The chemical problem at this site on thymidylate synthase from Bacilli was to cover a patch of nonpolar side chains while also satisfying the carboxylates around it. Valines and a tyrosine lay on the target's strands, with glutamates both among them and along a neighbouring loop. The binder was a nanobody of 125 residues. All structures and effects on binding described here were computed, and none was tested by experiment.

Target sequence: MNVVFVLTETAEEVLQMVSNDVAGLLAAVKGESVSFPFGNYQYDSHTLDHYLLENGTYQQELVIYLKPEQKNNETILPLPKMQD

Starting design: EVQLVESGGGVVQPGGSLRLSCAASGFTLSNYIMYWYRQAAGIERELIAAILANGVTKYVDSVKGRFTISRDNSENTMYLQMNSLRAEDTGLYYCARGRRNYIRLESELEGMDSWGQGTLVTVSS

The two are predicted to dock like this:
């Protein structure tokens, strides 16, 4: 099955892959974190998407939505406002 | 029937402004990722901007800070405000409806299921 990882807030694709073990993949992504070389994420939600191609066939995709990892000890610091 | 109709193109001087409209019918515009593309003579259509179903906007670097995509859900219409226009902004501007509920890593024309006919923008002195 085609699997696409997407950031929830931006709706941008992070990674596409094919999985032969969707149940195992879903169990893993619902764990503590989803790690990539470019950052750590958490599972947010998933959808099974279908769209009709012009040739009359359906394309099926499992879309896994990710949010940035929330760290328990992270202090919320006020960001400096950009002002000139 | 799904239809997209662009308007608002014209001739302007460098540094000028134009506002393009994309009137949608046959679907609710805010349920889709909507896109603006442009095509200059001798090149393929290129992505300019997108507006997500939740209202988040995205721009390519060449137009960021100069162009603003927006929509009016009550009129089922998307807009592109173009400021500080340059000669390289000349081209045929298209709106498009995204086939998917996410933005692909590489923008592809096949990722669109509906296109308008385009509106011509000419930036010349």
């Amino acid at each position: 099955m085609n699997v696409v990882f997407v950031l929830t807030e931006t709706a941008e694709e992070v990674l596409q892959m094919v999985s032969n073990d969707v149940a195992g993949l879903l169990a893993a992504v619902k764990g503590e974190s989803v790690s990539f070389p470019f950052g750590n994420y958490q599972y947010d939600s998933h959808t099974l998407d279908h769209y009709l191609l012009e040739n009359g066939t359906y394309q099926q995709e499992l879309v896994i939505y990710l949010k940035p990892e929330q760290k328990n000890n992270e202090t919320i610091l006020p960001l400096p406002k950009m002002q000139d | 029937e799904v239809q997209l109709v662009e308007s608002g193109g014209g001739v302007v001087q460098p540094g000028g402004s134009l506002r393009l409209s994309c009137a949608a019918s046959g679907f609710t515009l805010s349920n889709y990722i909507m896109y603006w593309y442009r095509q200059a003579a001798g090149i393929e259509r290129e992505l300019i901007a997108a507006i997500l179903a939740n209202g988040v906007t995205k721009y390519v670097d060449s137009v960021k800070g100069r162009f603003t995509i927006s929509r009016d859900n009550s009129e089922n219409t998307m807009y592109l405000q173009m400021n500080s226009l340059r000669a390289e902004d000349t081209g045929l501007y298209y709106c498009a409806r995204g086939r998917r509920n996410y933005i692909r890593l590489e923008s592809e024309l096949e990722g669109m299921d509906s296109w308008g006919q385009g509106t011509l923008v000419t930036v010349s002195s």

Residues are numbered sequentially along each chain, without an antibody scheme. In the starting model, the binder's third complementarity-determining region (CDR3) supplied most of the interface, reaching both the strands and the loop containing target Ala11, Glu12 and Glu13. CDR2 met the same loop through binder Leu52 and Lys58. Every change was made to the running best, initially the starting design.

## Design 1: Tyr102Ile

Against the running best, Tyr102Ile was predicted to be far worse. This CDR3 tyrosine had rested against target Val4, Val6, Glu13 and Val63 and formed a hydrogen bond to target Glu61. Isoleucine is hydrophobic but has neither a flat ring nor a hydroxyl, which suggested that nonpolar character alone was insufficient. The variant could not be placed reliably on the target, leaving its contacts unknown.

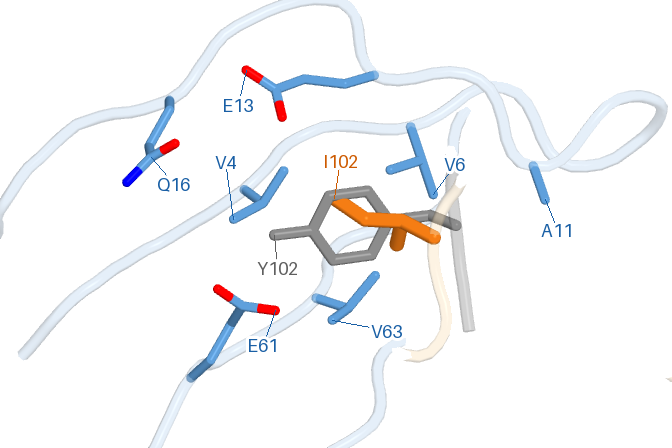
Tyr102Ile near target Val4, Val6, Glu61 and Val63, with the old side chain in gray, the new one in orange and target residues in blue. Here and below, any dashes link polar atoms that lie close in one sampled model; some don't hold up in repeat predictions, and the text doesn't count them.

## Design 2: Tyr102Ser

Predicted binding to the target was reduced after Tyr102Ser. Serine retained a hydroxyl, but its side chain was probably too short to cover the target valines or reach target Glu61 as tyrosine had. No dependable binding geometry emerged.

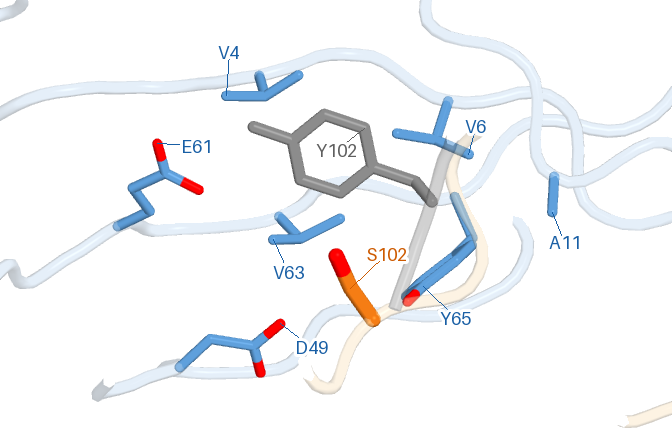
Tyr102Ser, laid onto the earlier design's pose, with target Val4, Val6, Glu61 and Val63.

## Design 3: Tyr102His and Leu105Val

The Tyr102His, Leu105Val variant was expected to bind far less avidly than the running best. Histidine offered the target valines a smaller, more polar ring, while valine shortened a CDR3 residue that had lain against target Glu13 and hydrogen-bonded to it through the backbone. The resulting complex was uncertain, and the loss could not be divided between the changes.

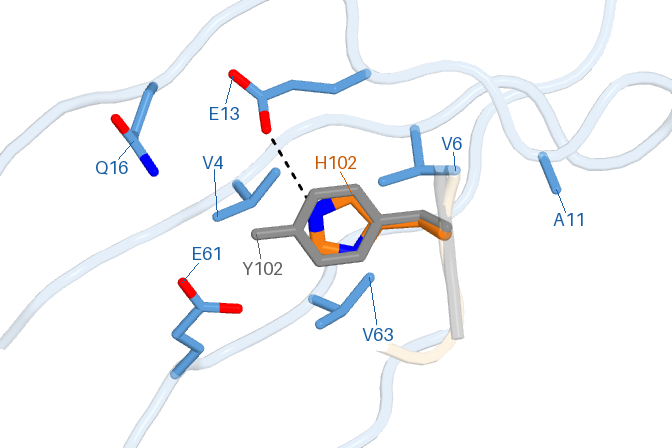
Tyr102His with target Val4, Val6, Glu13, Glu61 and Val63.

## Design 4: Leu52Thr

Leu52Thr was computed to be better than the running best and was carried forward. Both side chains at this CDR2 position made contact with target Ala11, so the gain came without a new partner there. The smaller, more polar threonine may have fitted more comfortably beside the acidic target loop.

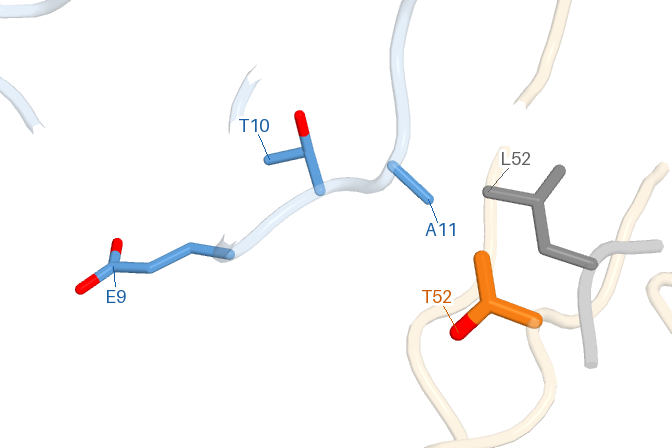
Leu52Thr beside target Glu9, Thr10 and Ala11.

## Design 5: Tyr102Asn

After Tyr102Asn, modelled binding was greatly reduced, and the binder's position was left unresolved. An amide can donate a hydrogen bond, but asparagine probably lacked both the reach toward target Glu61 and the broad surface that tyrosine had presented to the target valines.

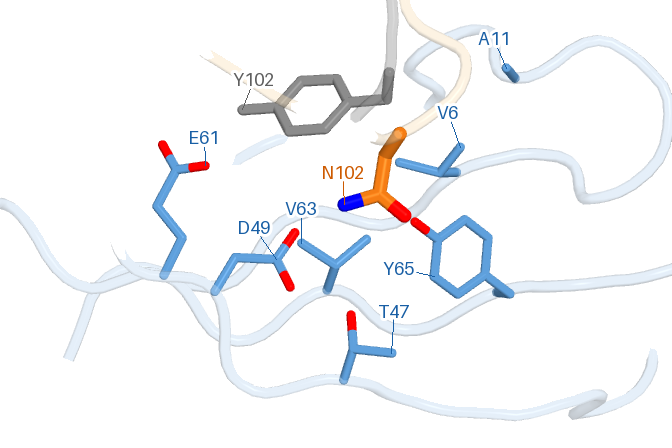
Tyr102Asn, superimposed on the earlier design's pose, with target Val6, Asp49, Glu61 and Val63.

## Design 6: Thr52Leu and Asn54Gly

The variant carrying Thr52Leu and Asn54Gly was predicted to bind less avidly than the running best. Leucine still touched target Ala11, whereas glycine gave up the marginal contact that binder Asn54, also in CDR2, had made with target Thr8 and Glu9. Undoing the change from design 4 plausibly contributed to the decline, but the effect of glycine was not isolated.

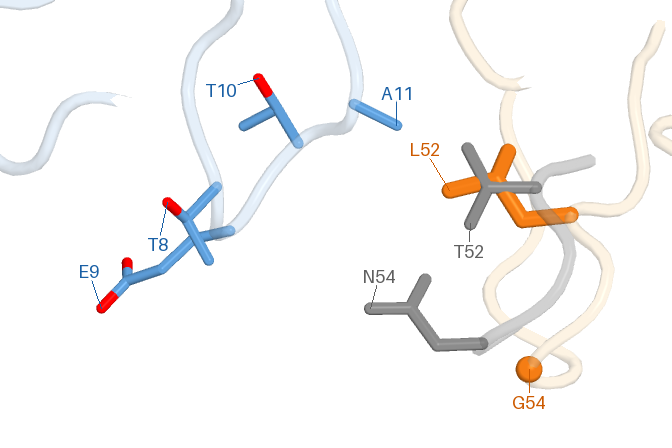
Thr52Leu and Asn54Gly with target Thr8, Glu9, Thr10 and Ala11.

## Design 7: Arg104Asn and Glu108His

Relative to the running best, Arg104Asn with Glu108His gave a worse prediction. The salt bridge from binder Arg104 to target Glu13 became a neutral hydrogen bond, and binder Leu105 lost its packing and backbone hydrogen bond to the same glutamate. Position 108, further along CDR3, had no persistent target partner in either form. A looser hold on target Glu13 was a plausible cause, although an indirect effect of histidine remained possible.

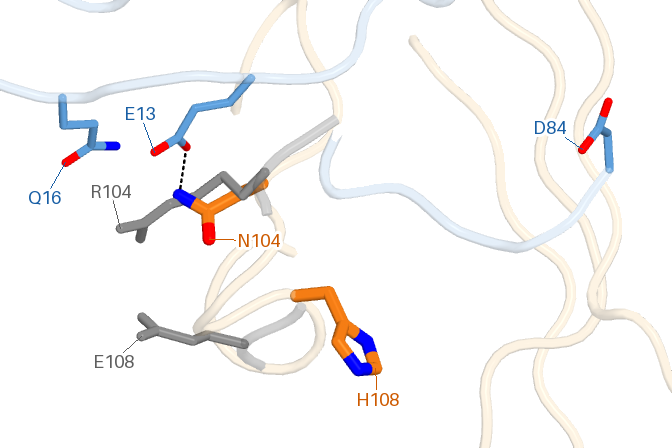
Arg104Asn and Glu108His with target Glu13, Gln16 and Asp84.

## Design 8: Thr52Phe

Computed binding fell sharply after Thr52Phe. Threonine had sat against target Ala11, but the phenylalanine variant yielded no trustworthy arrangement. Since threonine had also outperformed leucine, the series suggested limited room between this part of CDR2 and the target loop.

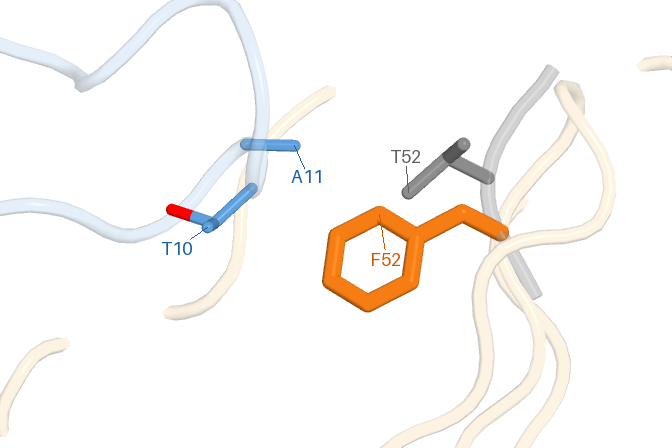
Thr52Phe beside target Thr10 and Ala11.

## Design 9: Tyr102Lys

The Tyr102Lys variant was expected to bind much less avidly than the running best. Lysine could in principle have paired with target Glu61, but no reliable model supported such a pairing. A flexible, charged chain was apparently a poor substitute for a ring lying across target Val4, Val6 and Val63.

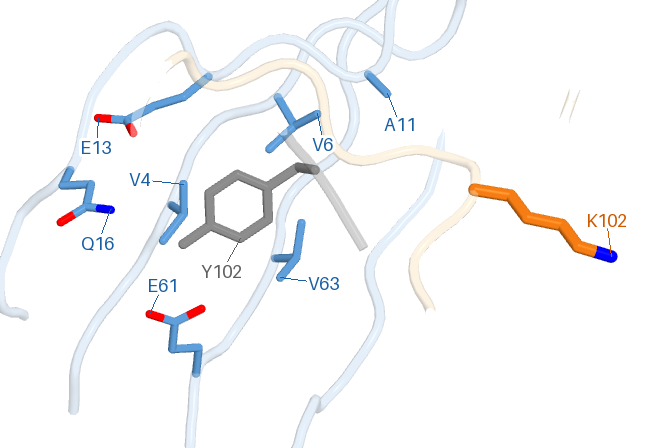
Tyr102Lys, overlaid on the earlier design's pose, with target Val4, Val6, Glu13, Glu61 and Val63.

## Design 10: Arg99Ile and Arg100Leu

Together, Arg99Ile and Arg100Leu were predicted to be worse than the running best. Both new CDR3 side chains still leaned on target Tyr51, but the polar interactions disappeared. Binder Arg99 had bonded to the backbone of target Leu52 and, in the running best, formed a salt bridge with target Glu54. Binder Arg100 had hydrogen-bonded to target Tyr51 and paired with target Glu61. Purely aliphatic residues at both positions seemed less suited to these acidic surroundings.

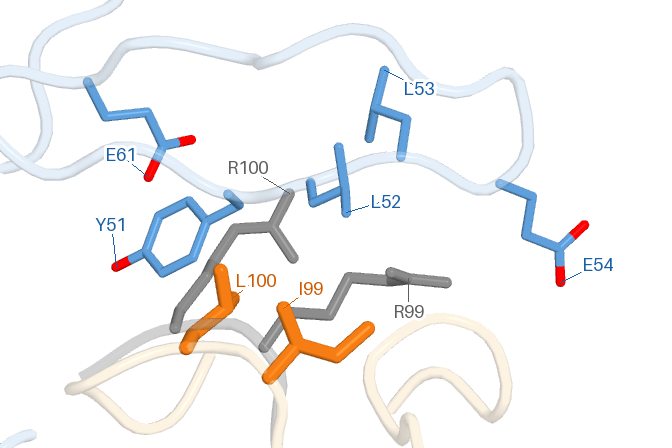
Arg99Ile and Arg100Leu with target Tyr51, Leu52, Glu54 and Glu61.

## Design 11: Glu106Asp

Predicted binding was essentially unchanged after Glu106Asp, and the change was not retained. Neither residue at this CDR3 position engaged the target consistently, so shortening the side chain while preserving its charge presumably disturbed little.

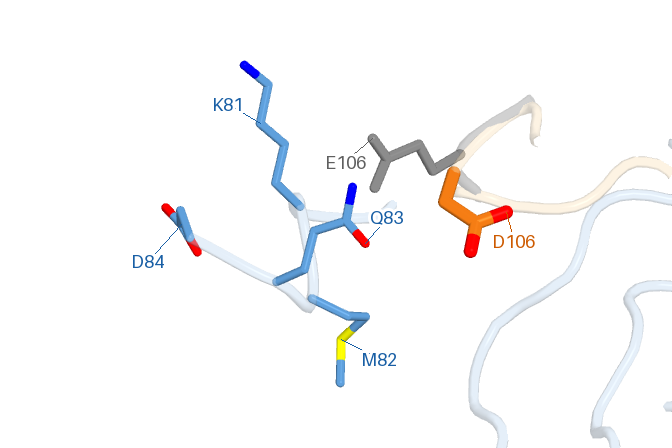
Glu106Asp with target Lys81, Met82, Gln83 and Asp84.

## Design 12: Arg100Met and Ile103Phe

The Arg100Met, Ile103Phe variant was modelled as binding less avidly than the running best. Methionine stayed against target Tyr51 but lost the hydrogen bond to it and the salt bridge to target Glu61. Phenylalanine preserved the backbone-to-backbone hydrogen bonds with target Ala11 and Glu13 and added packing against target Ala11 and Glu12, while binder Val56 met target Thr10. The added contacts thus brought no net benefit, though neither change could be blamed alone.

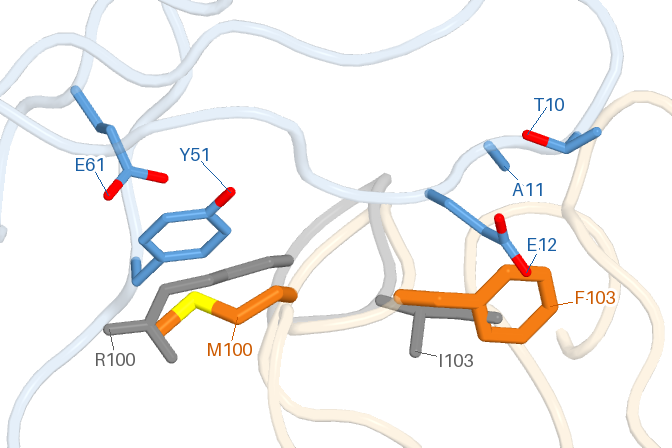
Ile103Phe and Arg100Met with target Ala11, Glu12, Tyr51 and Glu61.

## Design 13: Asn54Ser and Gly111Asp

Compared with the running best, Asn54Ser with Gly111Asp was computed to be better, and both changes were kept. In CDR2, asparagine had grazed target Thr8 and Glu9, and serine only brushed the latter. Position 111 in CDR3 made no lasting target contact before or after. The contacts did not explain the gain or show which change produced it.

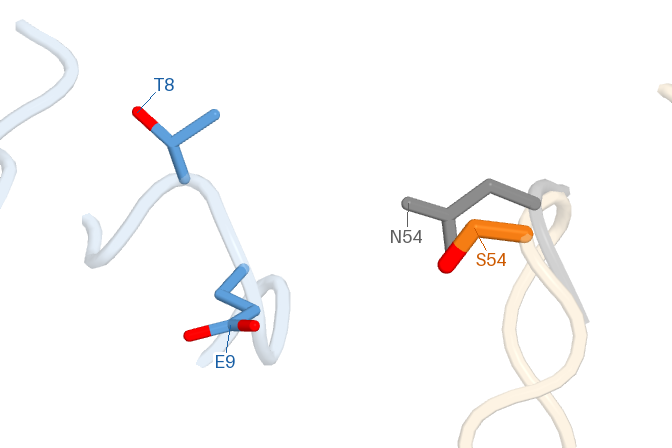
Asn54Ser near target Thr8 and Glu9.

## Design 14: Arg99Lys and Arg100Met

After Arg99Lys and Arg100Met, predicted binding stayed about the same, and neither change was adopted. Lysine only skimmed target Tyr51 and methionine rested against it, while the hydrogen bonds to target Tyr51 and Leu52 and the salt bridges to target Glu54 and Glu61 were lost. Those interactions therefore appeared dispensable in this background. The positive charge retained by lysine might account for the contrast with design 10, but the contacts did not establish this.

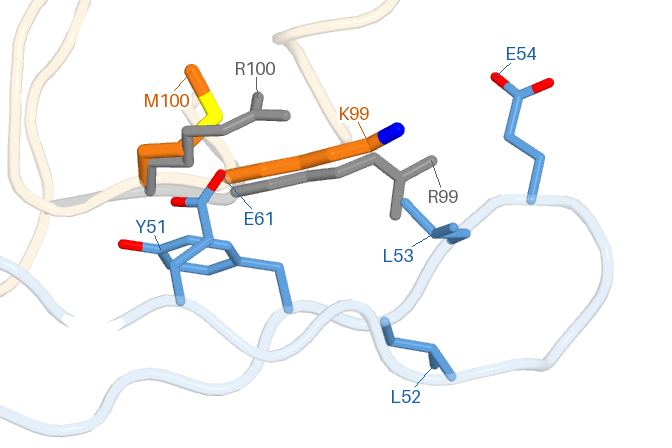
Arg99Lys and Arg100Met with target Tyr51, Leu52, Glu54 and Glu61.

## Design 15: Ser107Asp

The Ser107Asp variant was expected to bind about as well as the running best and was set aside. Neither serine nor aspartate at this CDR3 position held a stable contact with the target. The salt bridge between binder Arg104 and target Glu13, absent from the running best's model, reappeared without an evident net advantage.

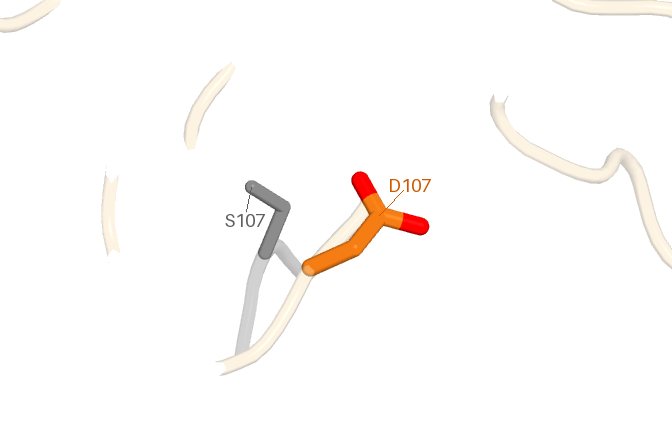
Ser107Asp, with no target residue close enough to be drawn.

## Design 16: Ser107Val

Against the running best, Ser107Val was predicted to be better, and it was carried forward. Valine, like serine, had no regular partner on the target, so direct contacts offered no explanation. Its branched side chain restricts backbone motion and might have favored a useful CDR3 conformation.

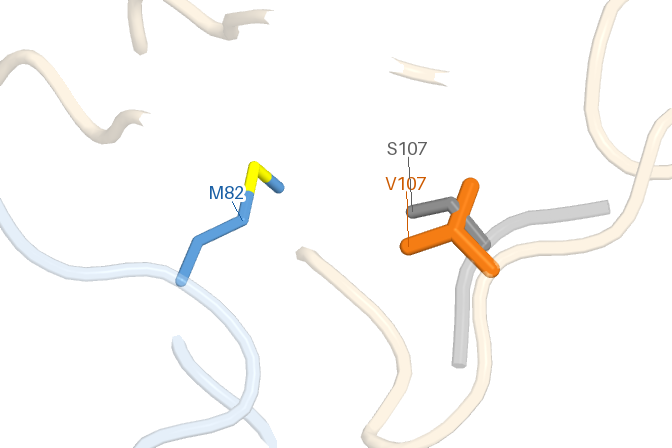
Ser107Val with target Met82.

## Design 17: Ala50Gln and Ile103Arg

Modelled binding was greatly reduced after Ala50Gln and Ile103Arg. In CDR2, glutamine lost the faint contact that alanine had made with target Met82. Arginine maintained the main-chain hydrogen bonds to target Ala11 and Glu13 and lay against target Glu12, but the binder shifted on the target. The added bulk may have required this movement, although the changes were not tested singly.

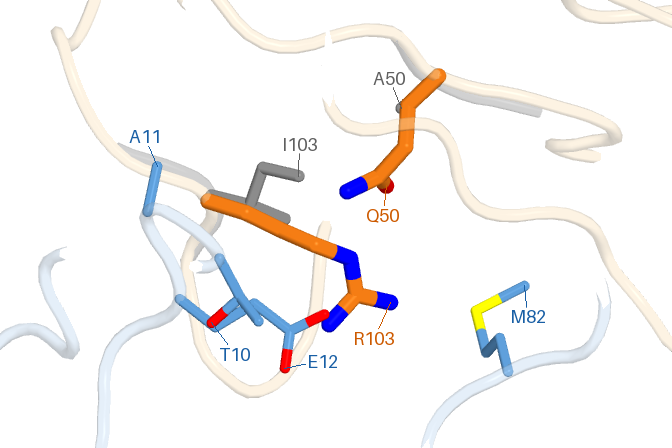
Ile103Arg and Ala50Gln with target Thr10, Ala11, Glu12 and Met82.

## Design 18: Arg99Ile and Ile103Arg

The Arg99Ile, Ile103Arg variant was predicted to bind less avidly than the running best. Binder Ile99 remained against target Tyr51 but could not hydrogen-bond to the backbone of target Leu52. Binder Arg103 kept the main-chain pairing and gained packing and a salt bridge with target Glu12. Elsewhere, binder Ser54 bonded to the backbone of target Glu9, binder Arg100 bonded to target Gln59, and binder Tyr102 touched target Ala11. These gains may have been offset by the lost bond or the cost of stripping water from charged groups, but the cause was not isolated.

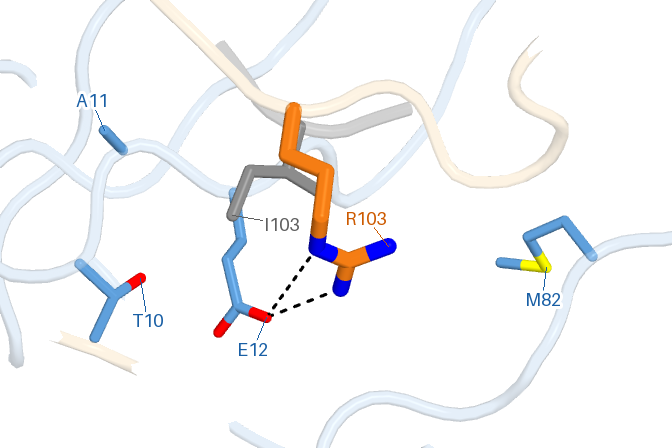
Ile103Arg beside target Thr10, Ala11, Glu12 and Met82.

## The final design and the site's preferences

Design 16 was the best overall, combining Leu52Thr, Asn54Ser, Ser107Val and Gly111Asp. It was predicted to be far better than the starting design, and its interface was modelled with moderate confidence.

Final design: EVQLVESGGGVVQPGGSLRLSCAASGFTLSNYIMYWYRQAAGIERELIAAITASGVTKYVDSVKGRFTISRDNSENTMYLQMNSLRAEDTGLYYCARGRRNYIRLEVELEDMDSWGQGTLVTVSS

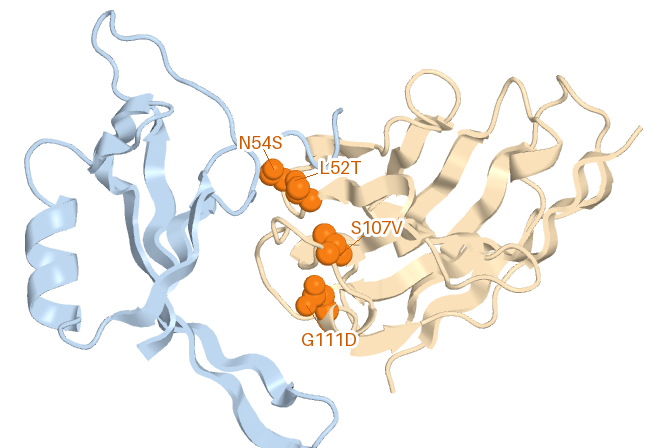
The final complex, with the target in pale blue, the binder in pale orange and side chains that differ from the start as orange spheres.

The predictions most clearly favored tyrosine at binder position 102, with a ring to cover target Val4, Val6 and Val63 and a hydroxyl for target Glu61. Beside target Ala11, they preferred a small threonine at position 52. Binder Ile103 and Leu105 held the target loop through backbone hydrogen bonds. Binder Lys58 paired with target Glu12 and joined framework Leu47 against target Met82, although neither was varied.

Arginines at binder positions 99 and 100 suited target Tyr51 and its acidic neighbours, but lysine with methionine did about as well, suggesting a preference for long side chains with some positive charge. Outside the main contacts, the predictions favored binder Val107 and the combination of Ser54 with Asp111.

They argued against replacing binder Tyr102, enlarging position 52 or making both 99 and 100 aliphatic. Larger residues at 103 and asparagine at 104 also fared poorly, though only ever tested alongside another change. Overall, the models favored preserving the fit of CDR3 against the valine patch and acidic loop over simply adding contacts.